Student: A phenylalanine beside a glycine-rich stretch of loop stands out at this site. The target is called Secreted protein, and this may be just one domain of it: MSRLLFLDVDGVLIPFGGPSGHRHRTFLPAPPPDADNPLLARADPAQGARLLALGCELVWATTWGEEANVSLAPRLGLPPLPVLDEPDRDEPDRDDPDRGAQAGLQWKTEPIVLHAAGRPFVWLDDEIGVADRRWVAAHHPGPALLHVVDPVRGLGEDDLGAIRAEIRGWPAGP

The starting design is a 72-residue minibinder: PSEEERRARARQDRLFLPFKKILRFVGATVEEFPLLVKIFFANGKLVATIPRYTPEFFNQLDAAIMRIQREQ

A model of the two together, with the target as the first chain:
């Protein structure tokens, strides 16, 4: 079974935050003017090749949803990827990323484990906490790497190196 | 509203979600209304009132984020 990689966008492919006055790098070529999204300039067009080189089946795990395939994947040189299902939200409370706030669990965690269905996986995200790690440990029988990315820097070579080192130790599937 | 317009609005609403994540991380709060959003500093002072479903929406959001990062 091929390895999966669940890929967040915000904080991973598009850095944000940092101290007052911090300037995030932008990359050429500039995004198309009709993209209507200034955050795209922060996404490194070379990153898609680096992700593909990991040899994992890539899956969008992001609140961008299908928009990641419309505007971001072409910039990164990625093909359209499967998109992790986002749960339905009521209109008044659309920005609650955790459906069960009292559980402390990210909305992505259960769908990731369900999508993986026992396959080895990497999860790249800037917001993976103890509850997420416990859920994966309790419900996923195979190898998993829950890798936290610094949202200010975004995904870098140190992260890619750590991923490569981890997955080299994983069993070849089936 | 037309099917094309409904799809365009749904797309803008999905693209707004990452901006809300950024606003949360810089300490801002967001109040959402059907045709506008209001953005506040951590201290509750109004940063901006931004009309939704306009060509300027994301540029105005970006400007609000930059102002918060500069002044807060």
């Amino acid at each position: 079974m091929s390895r999966l990689l669940f890929l967040d966008v915000d904080g991973v492919l598009i850095p944000f935050g940092g101290p007052s006055g911090h300037r995030h790098r932008t990359f050429l070529p500039a995004p198309p003017p009709d993209a209507d999204n200034p955050l795209l300039a922060r996404a490194d067009p070379a990153q898609g090749a680096r992700l593909l080189a990991l040899g994992c089946e890539l899956v969008w795990a992001t609140t961008w949803g299908e928009e990641a395939n419309v505007s971001l994947a072409p910039r990164l040189g990625l093909p359209p990827l499967p998109v992790l299902d986002e749960p339905d939200r009521d209109e008044p409370d659309r920005d609650d990323p955790d459906r069960g706030a009292q559980a402390g669990l990210q909305w992505k965690t259960e769908p990731i484990v369900l999508h993986a269905a026992g396959r080895p996986f990497v999860w790249l995200d800037d917001e993976i906490g103890v509850a997420d790690r416990r859920w994966v440990a309790a419900h996923h029988p195979g190898p998993a790497l829950l890798h936290v990315v610094d949202p200010v820097r975004g995904l870098g070579e140190d992260d890619l190196g750590a991923i490569r080192a981890e997955i080299r130790g994983w069993p070849a599937g089936p | 509203p037309s099917e094309e317009e409904r799809r365009a609005r749904a797309r803008q609403d999905r693209l707004f979600l990452p901006f809300k994540k950024i606003l949360r991380f810089v300490g801002a709060t967001v109040e959402e209304f059907p045709l506008l959003v209001k953005i506040f500093f951590a201290n509750g002072k109004l940063v901006a009132t931004i009309p939704r479903y306009t060509p300027e929406f994301f540029n105005q959001l970006d400007a609000a984020i930059m102002r918060i990062q500069r002044e807060q």

Tutor: That is target F16, and the binder's first helix lies against it, while the second helix meets target P38. Nothing here rests on measured binding; every structure and outcome is predicted.

Student: The first trial is I22Y. Binder I22, in the first helix, rests against target F16 and L39. Should I expect the swap to leave binding intact, or change it?

Tutor: Expect a change for the worse. The variant has no reliable pose, so its contacts are unknown. Tyrosine is probably too bulky for the space between those hydrophobic side chains. The starting design remains the current lead.

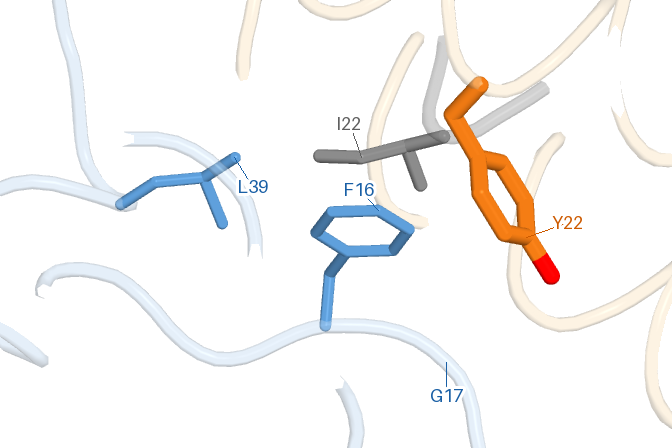
Binder swap I22Y, with the old side chain in gray, the new one in orange, and target F16, G17 and L39 in blue. The close-ups each come from a single predicted structure, whose polar contacts are dashed; only those that persist from model to model count as bonds in the text.

Student: Binder F58, in the second helix, touches target P38. Does F58Y bring stronger predicted binding than the current lead has?

Tutor: No, the two come out about equal, so F58 stays. Tyrosine lies against target D36 and N37 as well as P38. This loop seems to have room for the hydroxyl without rewarding it.

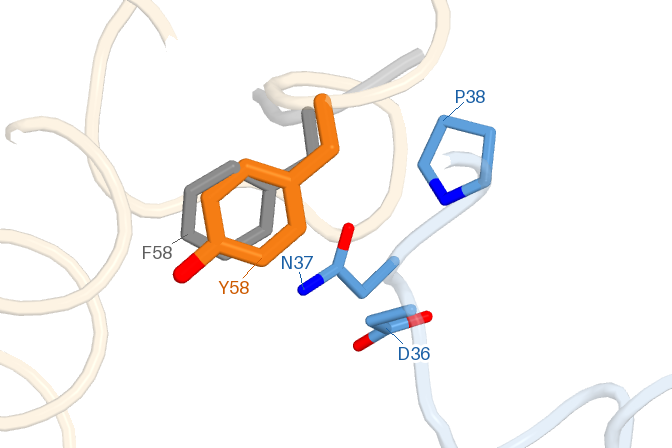
Binder swap F58Y beside target D36, N37 and P38.

Student: Binder R14, in the first helix, forms a salt bridge with target E86. Can you tell me whether R14Y improves or worsens predicted binding?

Tutor: It worsens it, and the swap is dropped. The variant cannot be placed with confidence, but tyrosine has no positive charge, so losing the attraction to E86 is a plausible cause.

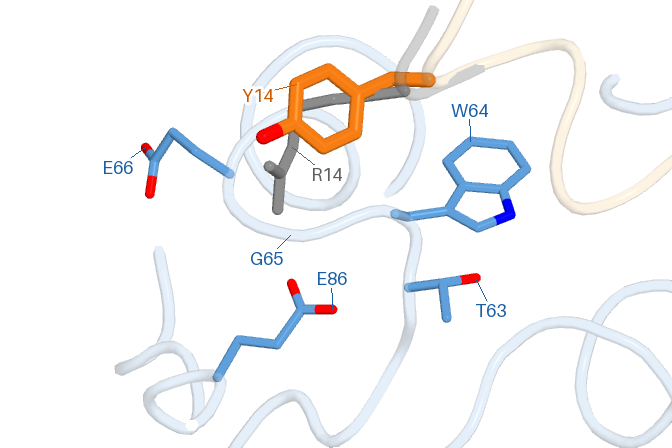
Binder swap R14Y with target T63, W64, E66 and E86.

Student: Back to binder I22, against target F16 and L39. Should I expect I22W to preserve binding, or alter it?

Tutor: It is predicted to alter it for the worse, with no dependable pose. Both large aromatics lose to isoleucine, which suggests a snug space suited to a compact hydrophobic side chain. I22 stays.

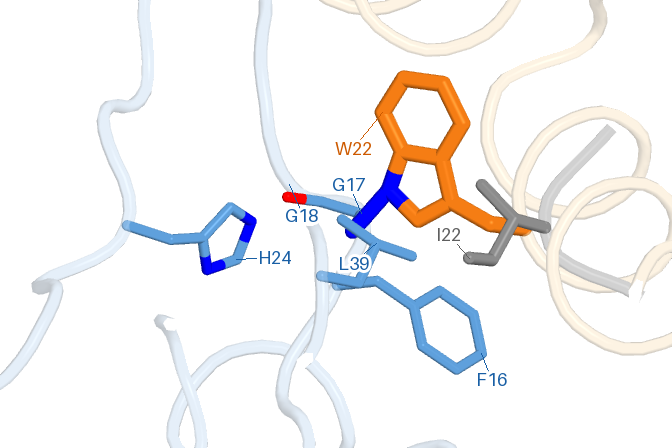
Binder swap I22W among target F16, G17, G18, H24 and L39.

Student: Binder N59, in the second helix, only grazes target P38. Does N59H give stronger binding in the prediction?

Tutor: Yes, stronger binding is predicted, and this becomes the current lead. Histidine settles against P38, and elsewhere binder R11 gains a salt bridge with target D36. A flat ring probably covers proline better than a small amide does, though the new bridge may contribute too.

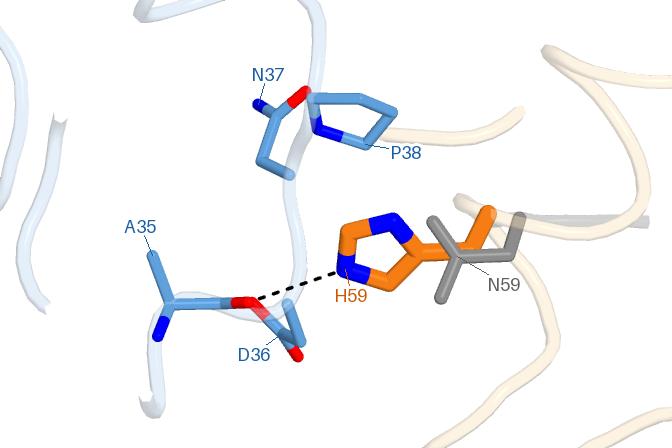
Binder swap N59H next to target A35, D36, N37 and P38.

Student: Binder R11, in the first helix, now forms salt bridges with target D36 and E67, and also leans on E67. Is R11N predicted to improve or worsen binding?

Tutor: To worsen it, so R11 is kept. No trustworthy pose emerges. Asparagine is short and neutral, and presumably cannot replace arginine's reach and charge between these acidic residues.

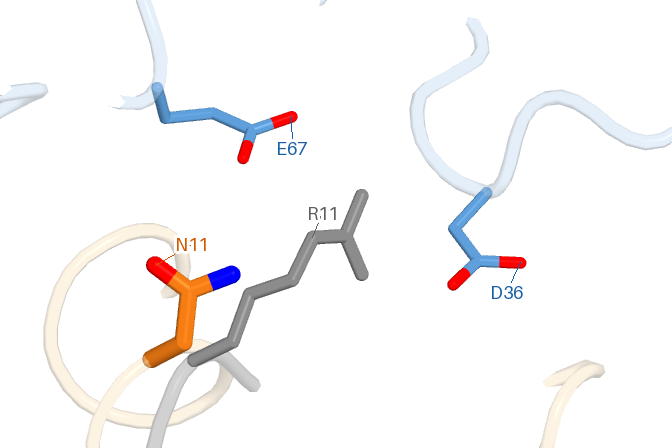
Binder swap R11N with target D36 and E67.

Student: In the current lead, binder R14 rests on target W64 and sits near target R89, another positive charge. Should I expect R14E to leave binding intact, or change it?

Tutor: Expect a large change for the worse, with the pose left uncertain. Those contacts don't explain it, since glutamate might have paired with R89. But R14 pairs with target E86 in the starting design, and tyrosine also loses here, so the acidic neighbours may matter more. R14 stays.

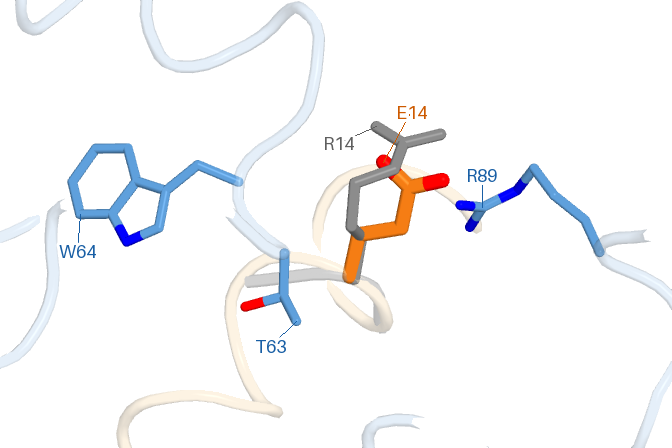
Binder swap R14E, laid onto the earlier design's pose, with target T63, W64 and R89.

Student: Binder D62, in the second helix, touches target P38 and forms a salt bridge with target R42. Does D62R strengthen binding over the current lead?

Tutor: No, predicted binding weakens sharply, and the swap is discarded. There is no reliable pose to inspect, but the reversal likely turns attraction to R42 into repulsion.

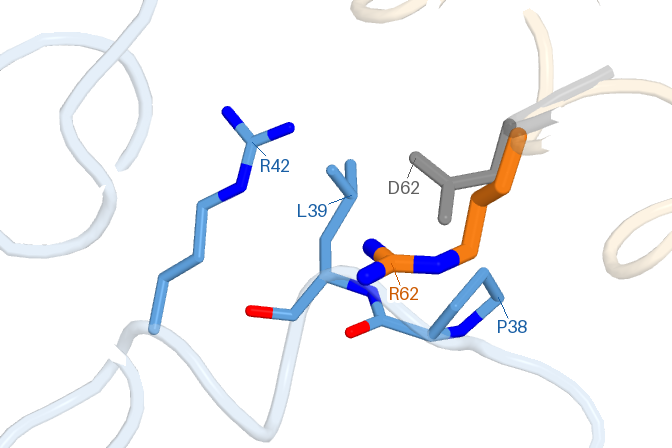
Binder swap D62R, overlaid on the earlier design's pose, with target P38, L39 and R42.

Student: Binder L15, in the first helix, lies against target W64 and E67. Can you tell me whether L15R improves or worsens binding?

Tutor: It greatly worsens predicted binding, and the variant's placement is unclear. Although E67 offers an opposite charge, a long, charged side chain may fit poorly where leucine sits beside the tryptophan. The current lead is unchanged.

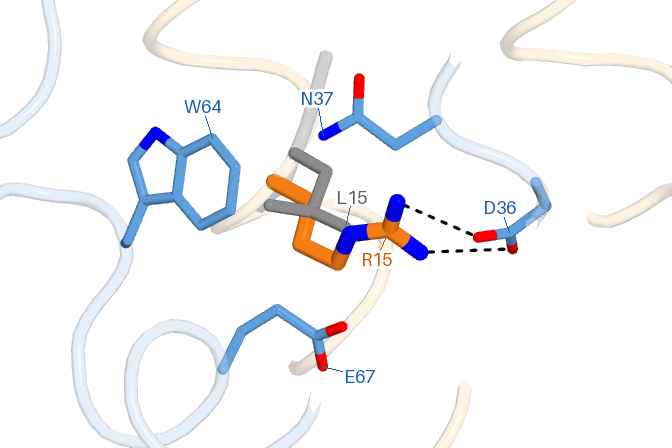
Binder swap L15R among target D36, N37, W64 and E67.

Student: Should I expect L15F, at that same leucine by target W64 and E67, to preserve binding or change it?

Tutor: The prediction is a change for the worse, though less severe than with arginine. Again no firm pose results. Hydrophobicity alone seems insufficient, and leucine's size and shape probably count as well. L15 stays.

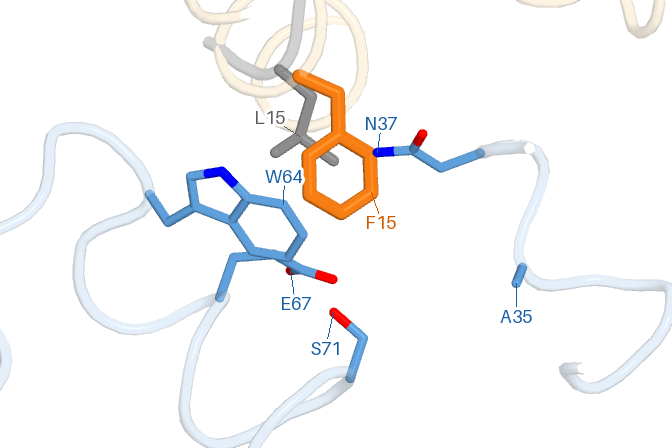
Binder swap L15F with target A35, N37, W64, E67 and S71.

Student: In the current lead, binder F58 lies against target D36 and N37. Does F58L bring about stronger binding?

Tutor: Yes, it is predicted to, and F58L joins N59H in the current lead. Leucine touches the same residues, so the contacts don't explain the gain. With tyrosine neutral here, an aromatic ring appears unnecessary, and a smaller side chain may sit more easily on this loop.

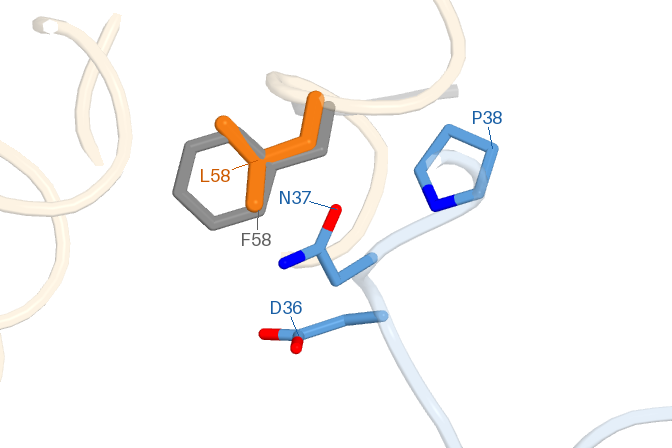
Binder swap F58L beside target D36, N37 and P38.

Student: Binder V26, in the first helix, makes no consistent contact with the target. Does V26L improve or worsen predicted binding?

Tutor: It improves it greatly, and is carried into the current lead. Leucine reaches target G18, where the lack of a side chain probably lets it lie close to the backbone. Binder F25 also gains contact with target V152, binder L58 with target P38, and binder Q69 hydrogen-bonds to the backbone of target F16. Meanwhile binder R14 loses its links to target T63 and E86, and binder L15 leaves target W64. The benefit may therefore come partly from a shift across the interface.

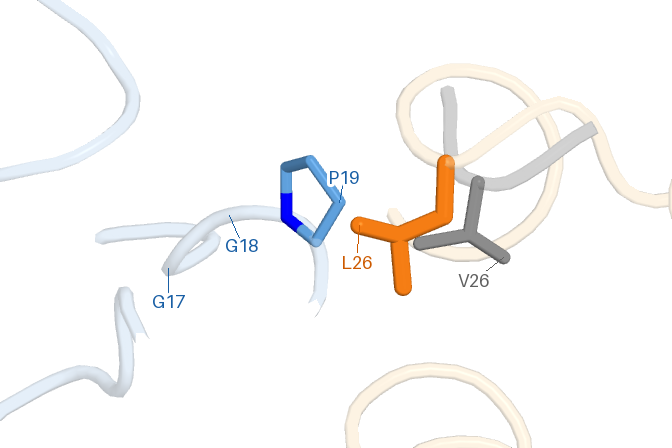
Binder swap V26L by target G17, G18 and P19.

Student: With binder L26 now on target G18, should I expect L26H to leave binding intact, or change it?

Tutor: Expect it to become much weaker, so L26 stays. Histidine touches target G17 instead. Binder F25 trades target P151 and V152 for G17, and binder L58 loses target P38. Binder R14 gains contact with target W64, and binder K21 a salt bridge with target D126, apparently without making up the loss. A polar ring may be unable to seat the helix as leucine does.

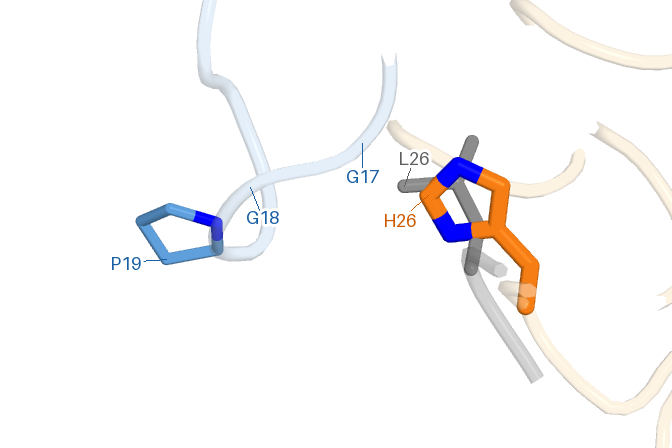
Binder swap L26H by target G17, G18 and P19.

Student: Binder Q69, in the second helix, hydrogen-bonds to the backbone of target F16 and G18, while its own backbone bonds to that of target S20. Does Q69R give stronger binding than the current lead?

Tutor: No, computed binding is far weaker, and Q69 stays. Arginine keeps a backbone bond to S20 but otherwise bonds to the backbone of target G17, P19 and H22. Binder L15 regains target W64, and binder K21 forms salt bridges with target D126 and E127. Yet, as with L26H, binder F25 loses target P151 and V152, and binder L58 loses target P38. The longer side chain may push the binder out of a better-packed arrangement.

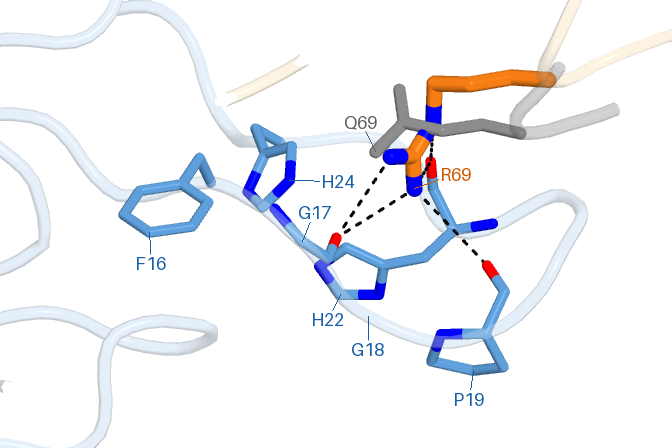
Binder swap Q69R with target F16, G17, G18, P19 and H22.

Student: Binder H59 rests on target P38. Can you tell me whether H59W improves or worsens binding?

Tutor: Neither; it looks neutral in the prediction, so H59 is kept. Tryptophan touches P38 and target D36 and hydrogen-bonds to the latter, while binder R11 loses its salt bridge to D36. Either ring seems able to cover the proline, and the gain and loss at D36 may cancel.

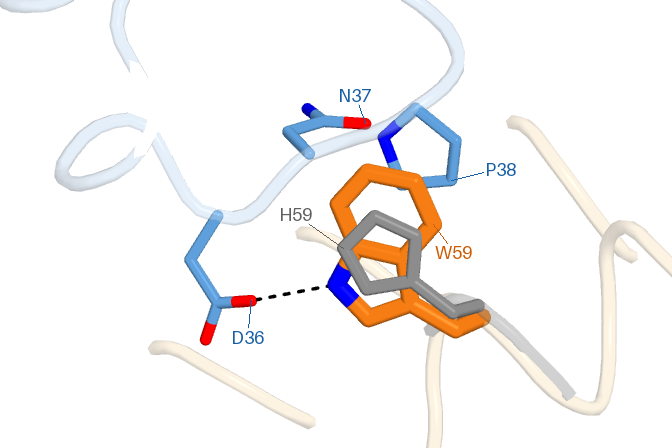
Binder swap H59W beside target D36, N37 and P38.

Student: Which design comes out best overall?

Tutor: The one carrying V26L, F58L and N59H. It has a confidently modelled interface and is predicted to bind far better than the start: PSEEERRARARQDRLFLPFKKILRFLGATVEEFPLLVKIFFANGKLVATIPRYTPEFLHQLDAAIMRIQREQ

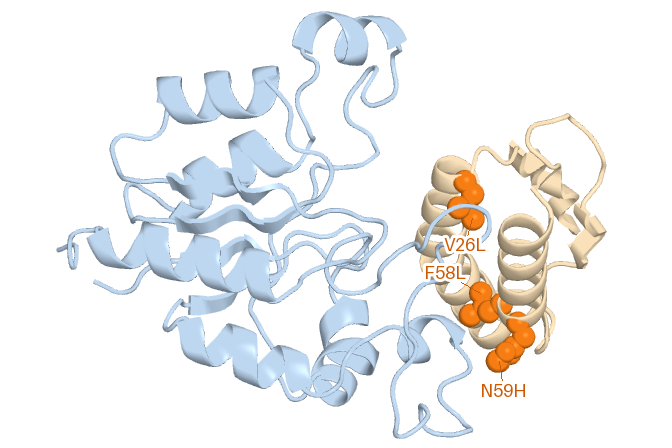
The final complex, with the target in pale blue, the binder in pale orange, and the changed side chains L26, L58 and H59 as orange spheres.

Student: So what does this target want from a binder?

Tutor: On the binder's first helix, the predictions favor medium-sized aliphatic side chains: L15 by target E67, I22 against target F16 and L39, and L26 reaching target G18. Binder P18, F19 and F25 extend that hydrophobic face, and binder K21 pairs with target D10, though no trial tests those positions. On the second helix they favor leucine at 58 and a ring at 59, both against target P38, with glutamine at 69 bonding to the backbone of the glycine-rich loop.

They also favor keeping the binder's charges: R11 for target D36 and E67, D62 for target R42, and R14, even though it has no steady partner in the final model. They argue against removing either arginine, reversing the charge at 14 or 62, and placing aromatics at 15 or 22, histidine at 26, or arginine at 15 or 69.